# Nanobody design against a nuclear transport factor 2 family protein

The target is a nuclear transport factor 2 family protein from Actinomycetes.

Target sequence: MDAMRLDEVGVREQLVGAALDYLDGWFDGDVDRMRRALHPSLAKRSPGPDGELDELSAAWLVGATAEGRGRSRDVPDRAIDVEVVDVHGDIAAVVVRSAVYREYLHLVRDQAGWRIINVLWAWT

Starting nanobody, numbered sequentially along the chain: DVQLQESGGGLVQAGGSLRLSCAASGSLGDMYSVGWWRQAPGKEREFVARILFSGKIRLADSVKGRFTISIDSAENTLALQMNRLKPEDTAVYYCFAQGQRSYWGQGTQVTVSS

Co-folded model of the target and the binder:
């Protein structure tokens, strides 16, 4: 492995880890995983009925995770698949597919690591 | 599958009030959206009010200031308080919930006489 390939593997693993912290954290009600995965300025949006966007914050998601709202949506087979679409310096795009959700993630890297800053999601 | 059952419809004079209730077999708080739609004879079904997953409430312009929507999590019911009713509010009112699928109730008739 050359240095560029090794670095790409490490970054891919970090991005997959953040996506799993987010989605498994949600389903498990694991606040520490959720908080670790999210940038404080996160905006999570979905198209609603009649085209109205719904918007959630990082704080809202951490609170909802603590309340177990993700547990109530869990299924026996989560079928989580994480696809790293692109990495460019300190920004990345990731698609997460699960039995329940389709989610398009943007991540940013700083000294704290890779964290999710945008989510666009819908029901699978 | 989630089953939705409306109640509280009836005949009321203009200016009066009614409260609709929707009982659900599954958790309403876990839906992307829950709300009310209505259909008058010969017209298309139209949006009345909804509560989004975030807790955000939306009301149709025609009912703002007159209708209030709420969820009772303990009873797992969705309510629509309708005040200052007008003949134009006459319709069948449908409870609606959206998760992975869309679920509709059977409807309850509201008739507002002048």
């Amino acid at each position: 492995m050359d240095a560029m390939r090794l670095d790409e593997v490490g970054v891919r693993e970090q991005l997959v880890g953040a996506a799993l912290d987010y989605l498994d954290g949600w389903f498990d009600g694991d606040v520490d995983r959720m908080r670790r995965a999210l940038h404080p300025s996160l905006a999570k949006r979905s198209p609603g009925p009649d085209g109205e966007l719904d918007e959630l914050s990082a704080a809202w998601l951490v609170g909802a995770t603590a309340e177990g709202r993700g547990r109530s949506r869990d299924v026996p087979d989560r079928a989580i698949d994480v696809e790293v679409v692109d990495v460019h310096g300190d920004i990345a795009a990731v698609v997460v597919r699960s039995a329940v959700y389709r989610e398009y993630l943007h991540l940013v890297r700083d000294q704290a690591g890779w964290r999710i800053i945008n989510v666009l999601w819908a029901w699978t | 599958d989630v089953q939705l059952q409306e109640s509280g419809g009836g005949l009321v004079q203009a200016g009066g009030s009614l409260r609709l209730s929707c009982a659900a077999s599954g958790s309403l708080g876990d839906m992307y959206s829950v709300g009310w739609w209505r259909q008058a004879p010969g017209k298309e079904r139209e949006f009345v009010a909804r509560i989004l997953f975030s807790g955000k409430i939306r009301l149709a312009d025609s009912v703002k200031g007159r209708f209030t929507i709420s969820i009772d999590s303990a009873e797992n019911t969705l309510a629509l308080q309708m005040n200052r009713l007008k003949p134009e509010d006459t319709a069948v009112y449908y409870c609606f919930a959206q998760g992975q699928r869309s679920y509709w109730g059977q409807g309850t008739q509201v008739t507002v006489s002048s």

All structures here are computed, and the binding outcomes are predictions drawn from them, not measurements.

## G to A at position 99

In the starting design, our first reference, G99 of the binder's CDR3 only grazes target W123. The alanine variant shows unchanged predicted binding, so glycine stays. The added methyl group still makes only marginal contact with W123.

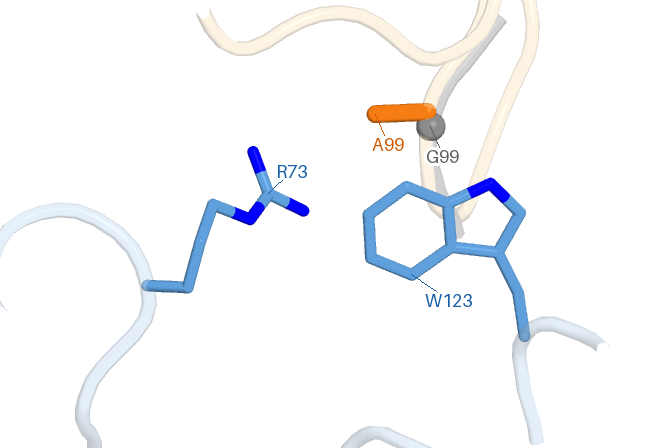
G to A at position 99 near target R73 and W123, with the old side chain gray, the new one orange and target residues blue. Dashes in these pictures mark polar contacts in a single prediction; only those that persist from model to model count as bonds in the text.

## Y to W at position 32

Binder Y32, in CDR1, lies against target S46, G48, P49, W121 and W123, hydrogen bonding to S46 and the backbone of P47 and G48. With tryptophan, binding holds steady in the model, and tyrosine stays. The larger ring keeps the S46 bond and reaches target D54 but loses the backbone bonds, probably an even trade.

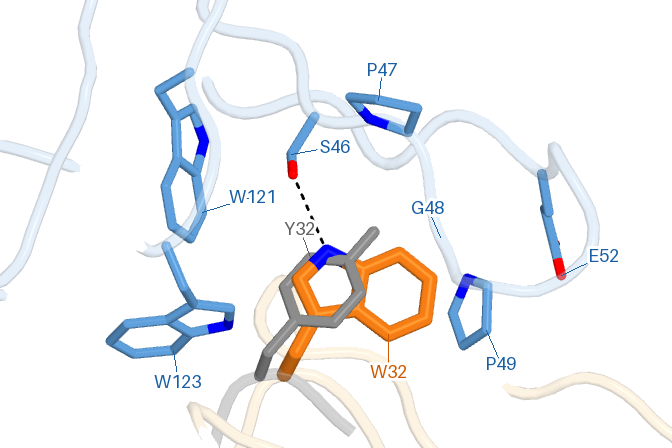
Y to W at position 32, with target S46, P49, W121 and W123.

## G to Q at position 99

Glutamine now replaces the binder glycine that skims target W123. The reference is predicted to be outperformed, and Q99 is carried forward. It rests against W123, while binder Y32 and Q100 gain hydrogen bonds to the backbone of target W123 and T124, respectively. The longer side chain likely supplies packing that alanine cannot reach.

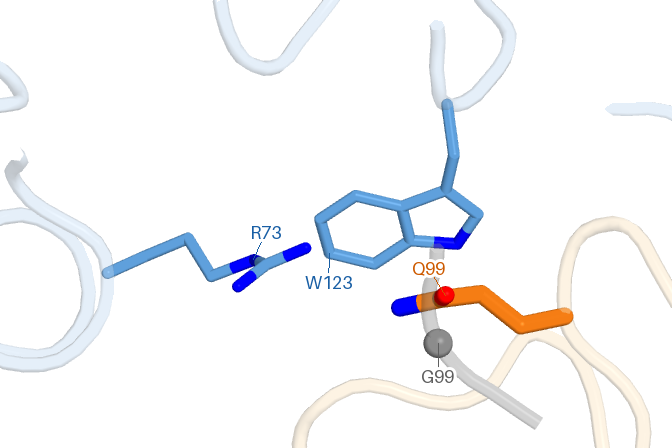
G to Q at position 99, with target R73 and W123.

## R to G at position 50

Binder R50, in CDR2, touches target P49 and forms salt bridges with target D50 and E52. The glycine variant shows about the same computed binding, so arginine remains. Glycine makes no lasting contact, but the pose shifts: binder F47 meets P49, and the backbone of binder D30 and M31 bonds to target R73. These gains may offset the lost bridges.

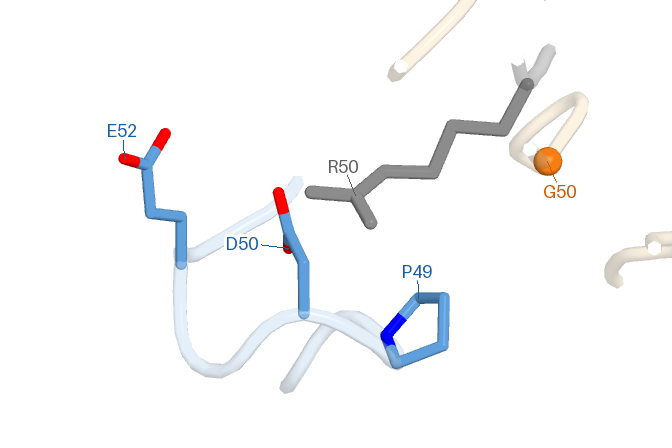
R to G at position 50, with target P49, D50 and E52.

## L to M at position 52

Binder L52 sits against target P49 and D54. With methionine, modeled binding stays level, and the reference stands. M52 keeps only the D54 contact, while binder R58 gains a salt bridge to target D50.

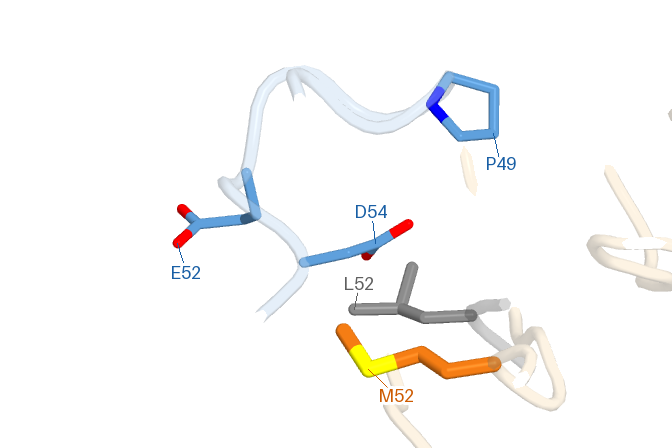
L to M at position 52, with target P49, E52 and D54.

## L to F at position 52

The same leucine, beside target P49 and D54, becomes phenylalanine. The reference is expected to be matched, and is retained. The ring contacts target E52 and D54. All the hydrophobic residues tried here touch D54, which suggests that exact shape matters little.

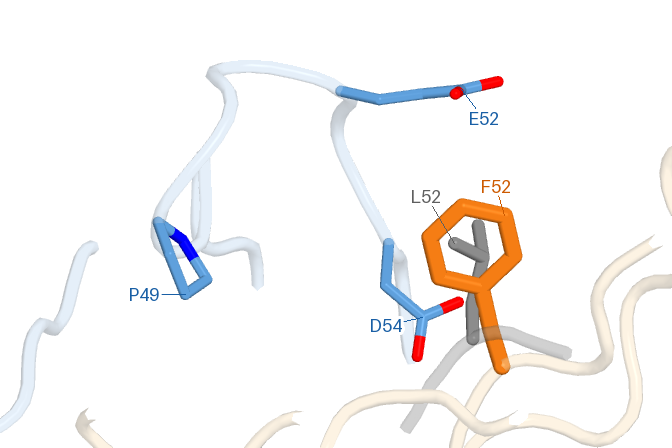
L to F at position 52, with target P49, E52 and D54.

## Y to L at position 32

In the current reference, binder Y32 contacts target S46, W121, A122 and W123 and bonds to the W123 backbone. The leucine variant shows similar predicted binding, and tyrosine is kept. Leucine cannot form that bond but still touches both tryptophans, so hydrophobic contact seems sufficient in this pose.

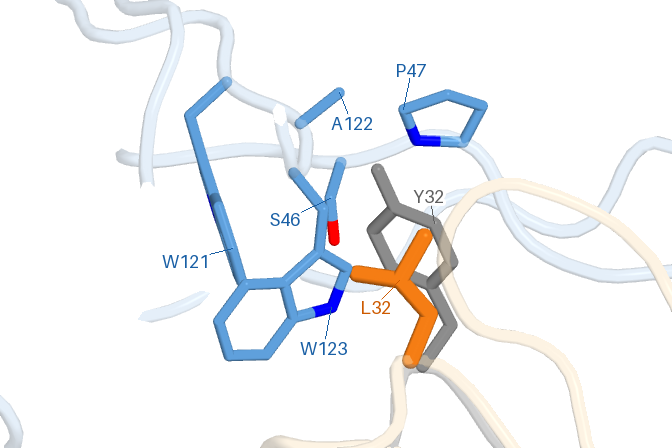
Y to L at position 32, with target S46, W121, A122 and W123.

## F to D at position 53

Binder F53 nestles against target L56, W60, R69, W121 and W123, and its backbone bonds to target D54. With aspartate, binding rises in the model, and this design becomes the reference.

D53 still touches W60 and R69 and forms salt bridges with target R69 and R73. Pairing with these positive charges plausibly outweighs the lost aromatic packing. The pose also shifts: binder Y32 now hydrogen bonds to target D54, and framework W37 meets target P49 and D50. Conclusions from the earlier pose may no longer apply.

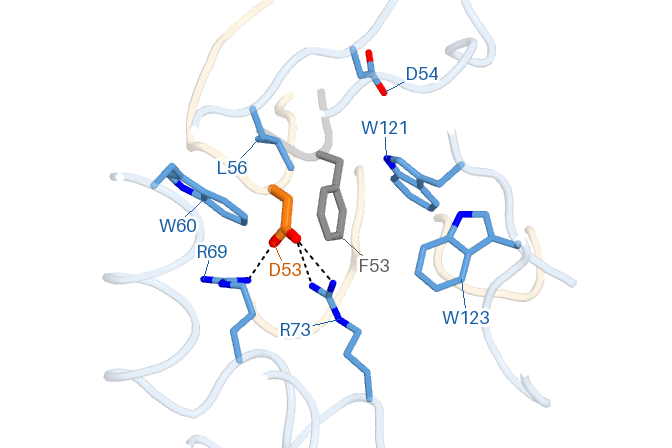
F to D at position 53, with target L56, W60, R69 and R73.

## Q to Y at position 100

Binder Q100 lies on target W123 and hydrogen bonds to the backbone of target A99 and T124. Against tyrosine, the reference is predicted to remain the better binder, so glutamine stays. The ring contacts target V100 and W123 but drops those bonds, and binder D53 loses its bridge to target R69. The added packing apparently cannot repay these polar losses.

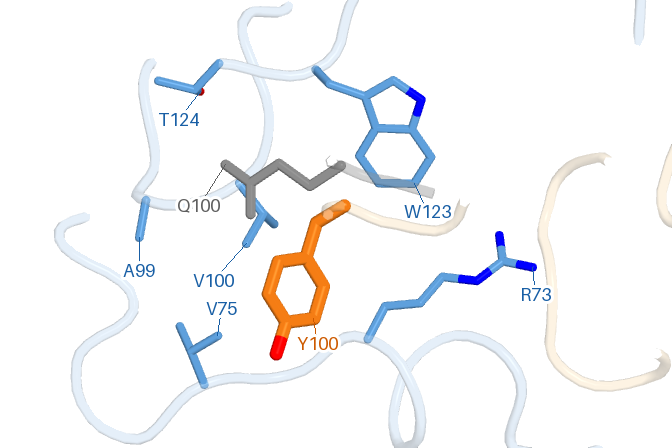
Q to Y at position 100, with target A99, V100, W123 and T124.

## G to S at position 29

Binder G29 hydrogen bonds to target R69 through its backbone. The serine variant shows no real change in computed binding and is set aside. The same bond persists, as one might expect when it needs no side chain.

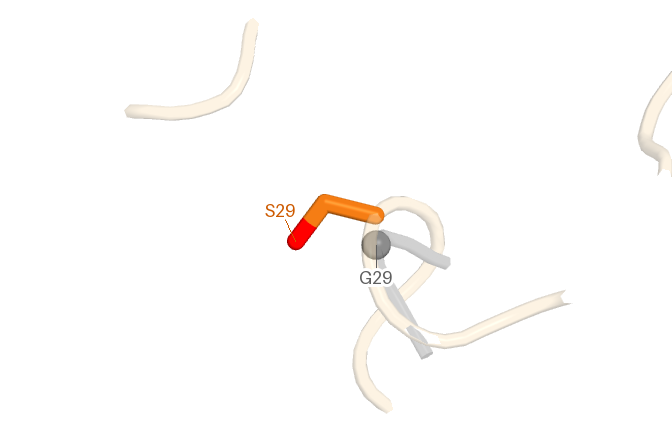
G to S at position 29, with no target residue near enough to draw.

## S to N at position 54

Binder S54 touches target W60. With asparagine, modeled binding improves, and N54 joins the reference. It contacts target L56 as well as W60, and binder M31 and D53 gain backbone bonds to target R69. The larger side chain may fill this spot better and steady the neighboring loops.

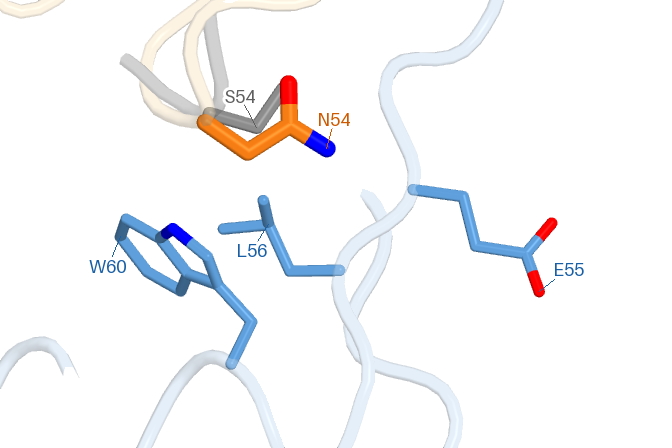
S to N at position 54, with target E55, L56 and W60.

## G to W at position 29

Tryptophan replaces the binder glycine whose backbone bonds to target R69. The reference is predicted to be equaled, so glycine remains. W29 keeps the bond and also leans on R69. As with serine, the backbone seems to provide the useful interaction.

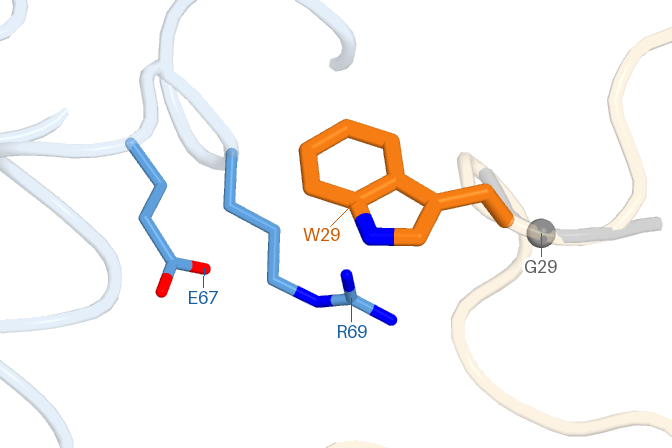
G to W at position 29, with target E67 and R69.

## Y to F at position 32

Binder Y32 now combines contact with target W121 and W123 with a hydrogen bond to target D54. The phenylalanine variant shows far poorer predicted binding and is dropped. The ring still meets both tryptophans, but the D54 bond goes with the hydroxyl, and binder M31 and D53 lose their backbone bonds to target R69.

Leucine also lacks a hydroxyl, but it was tried before the D54 bond formed. The hydroxyl therefore appears to matter specifically in the newer pose.

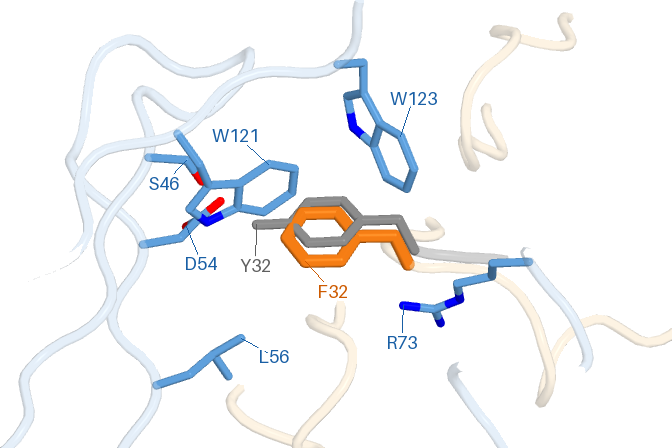
Y to F at position 32, with target D54, W121 and W123.

## Q to E at position 98

Binder Q98 just brushes target P49 and W123. With glutamate, binding is about level in the model, and glutamine stays. E98 settles against P49 and hydrogen bonds to W123, while binder D53 loses its backbone bond to target R69. These effects may cancel.

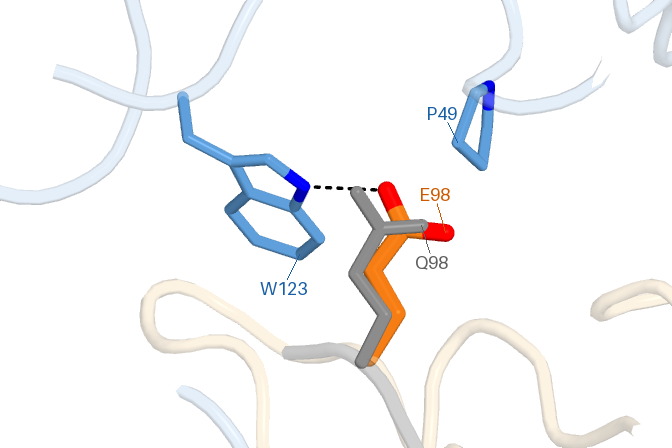
Q to E at position 98, with target P49 and W123.

## D to R at position 53

Binder D53 touches target W60, bridges to target R69 and R73, and bonds to R69 through its backbone. Against arginine, the reference is expected to be much the better binder, and aspartate stays. The variant yields no reliable pose, so its contacts cannot be read. Repulsion from the target's arginines is a likely cause, consistent with aspartate's gain over neutral phenylalanine.

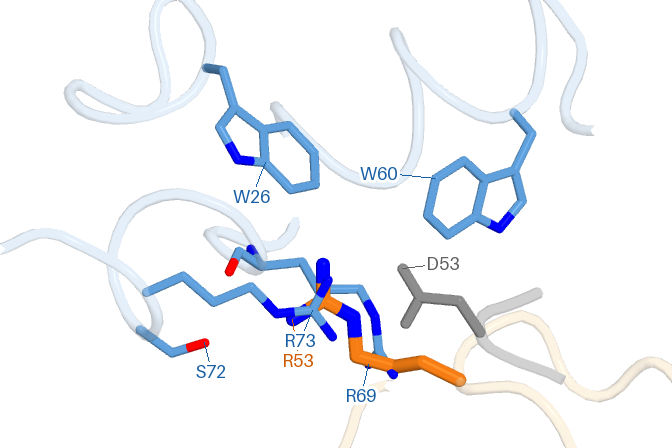
D to R at position 53, overlaid on the reference pose with target W60, R69 and R73.

## R to K at position 50

Binder R50 now lies against target P49 and D50 and forms salt bridges with target D50 and D54. The lysine variant shows much weaker predicted binding, so arginine is retained. Lysine keeps both bridges but loses P49, and binder D53 loses its backbone bond to target R69.

These contacts only partly explain so large a drop, since the change at position 98 loses that same bond without penalty. Arginine's broad, flat tip may suit this pose in a way lysine cannot. Glycine was tolerated, but in an earlier reference and with a shift of pose.

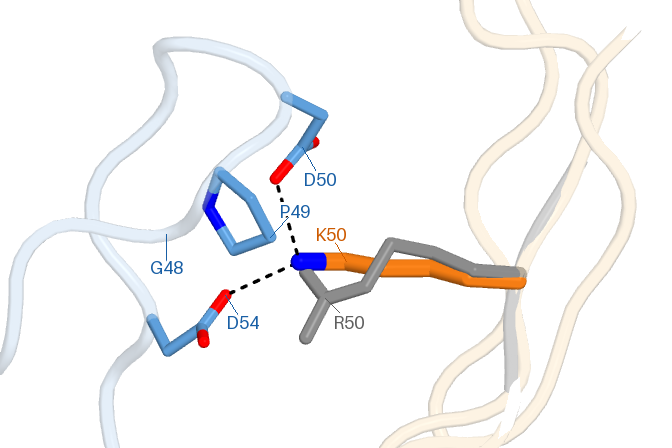
R to K at position 50, with target P49, D50 and D54.

## The resulting design

The best design carries F to D at position 53, S to N at position 54 and G to Q at position 99. It is predicted to bind far better than the start, with a confidently modeled interface.

Its sequence: DVQLQESGGGLVQAGGSLRLSCAASGSLGDMYSVGWWRQAPGKEREFVARILDNGKIRLADSVKGRFTISIDSAENTLALQMNRLKPEDTAVYYCFAQQQRSYWGQGTQVTVSS

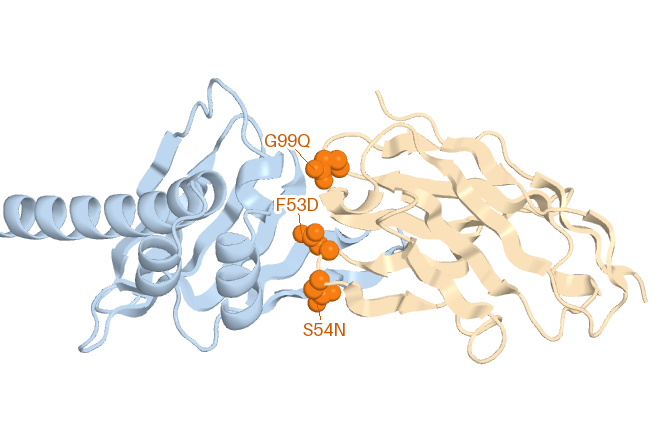
The final complex, with the target pale blue, the binder pale orange and the changed side chains as orange spheres.

## What this target wants from a binder

The predictions favor matching the target's charged patches. Target R69 and R73 call for aspartate at binder position 53, supported by backbone bonds from positions 29 to 31. Target D50 and D54 pair with binder R50 and R58, though position 58 was never varied. Tyrosine at binder position 32 links target D54 to W121 and W123.

Polar side chains with some reach are favored beside the target's tryptophans: asparagine at binder position 54 against L56 and W60, and glutamine at positions 99 and 100 against W123 and the nearby backbone. Binder positions 29, 52 and 98 tolerate the alternatives tried.

In the final pose, the predictions argue against arginine at position 53, tyrosine at 100, and the seemingly mild changes to phenylalanine at 32 and lysine at 50. A position that looks permissive in one pose can become demanding in another.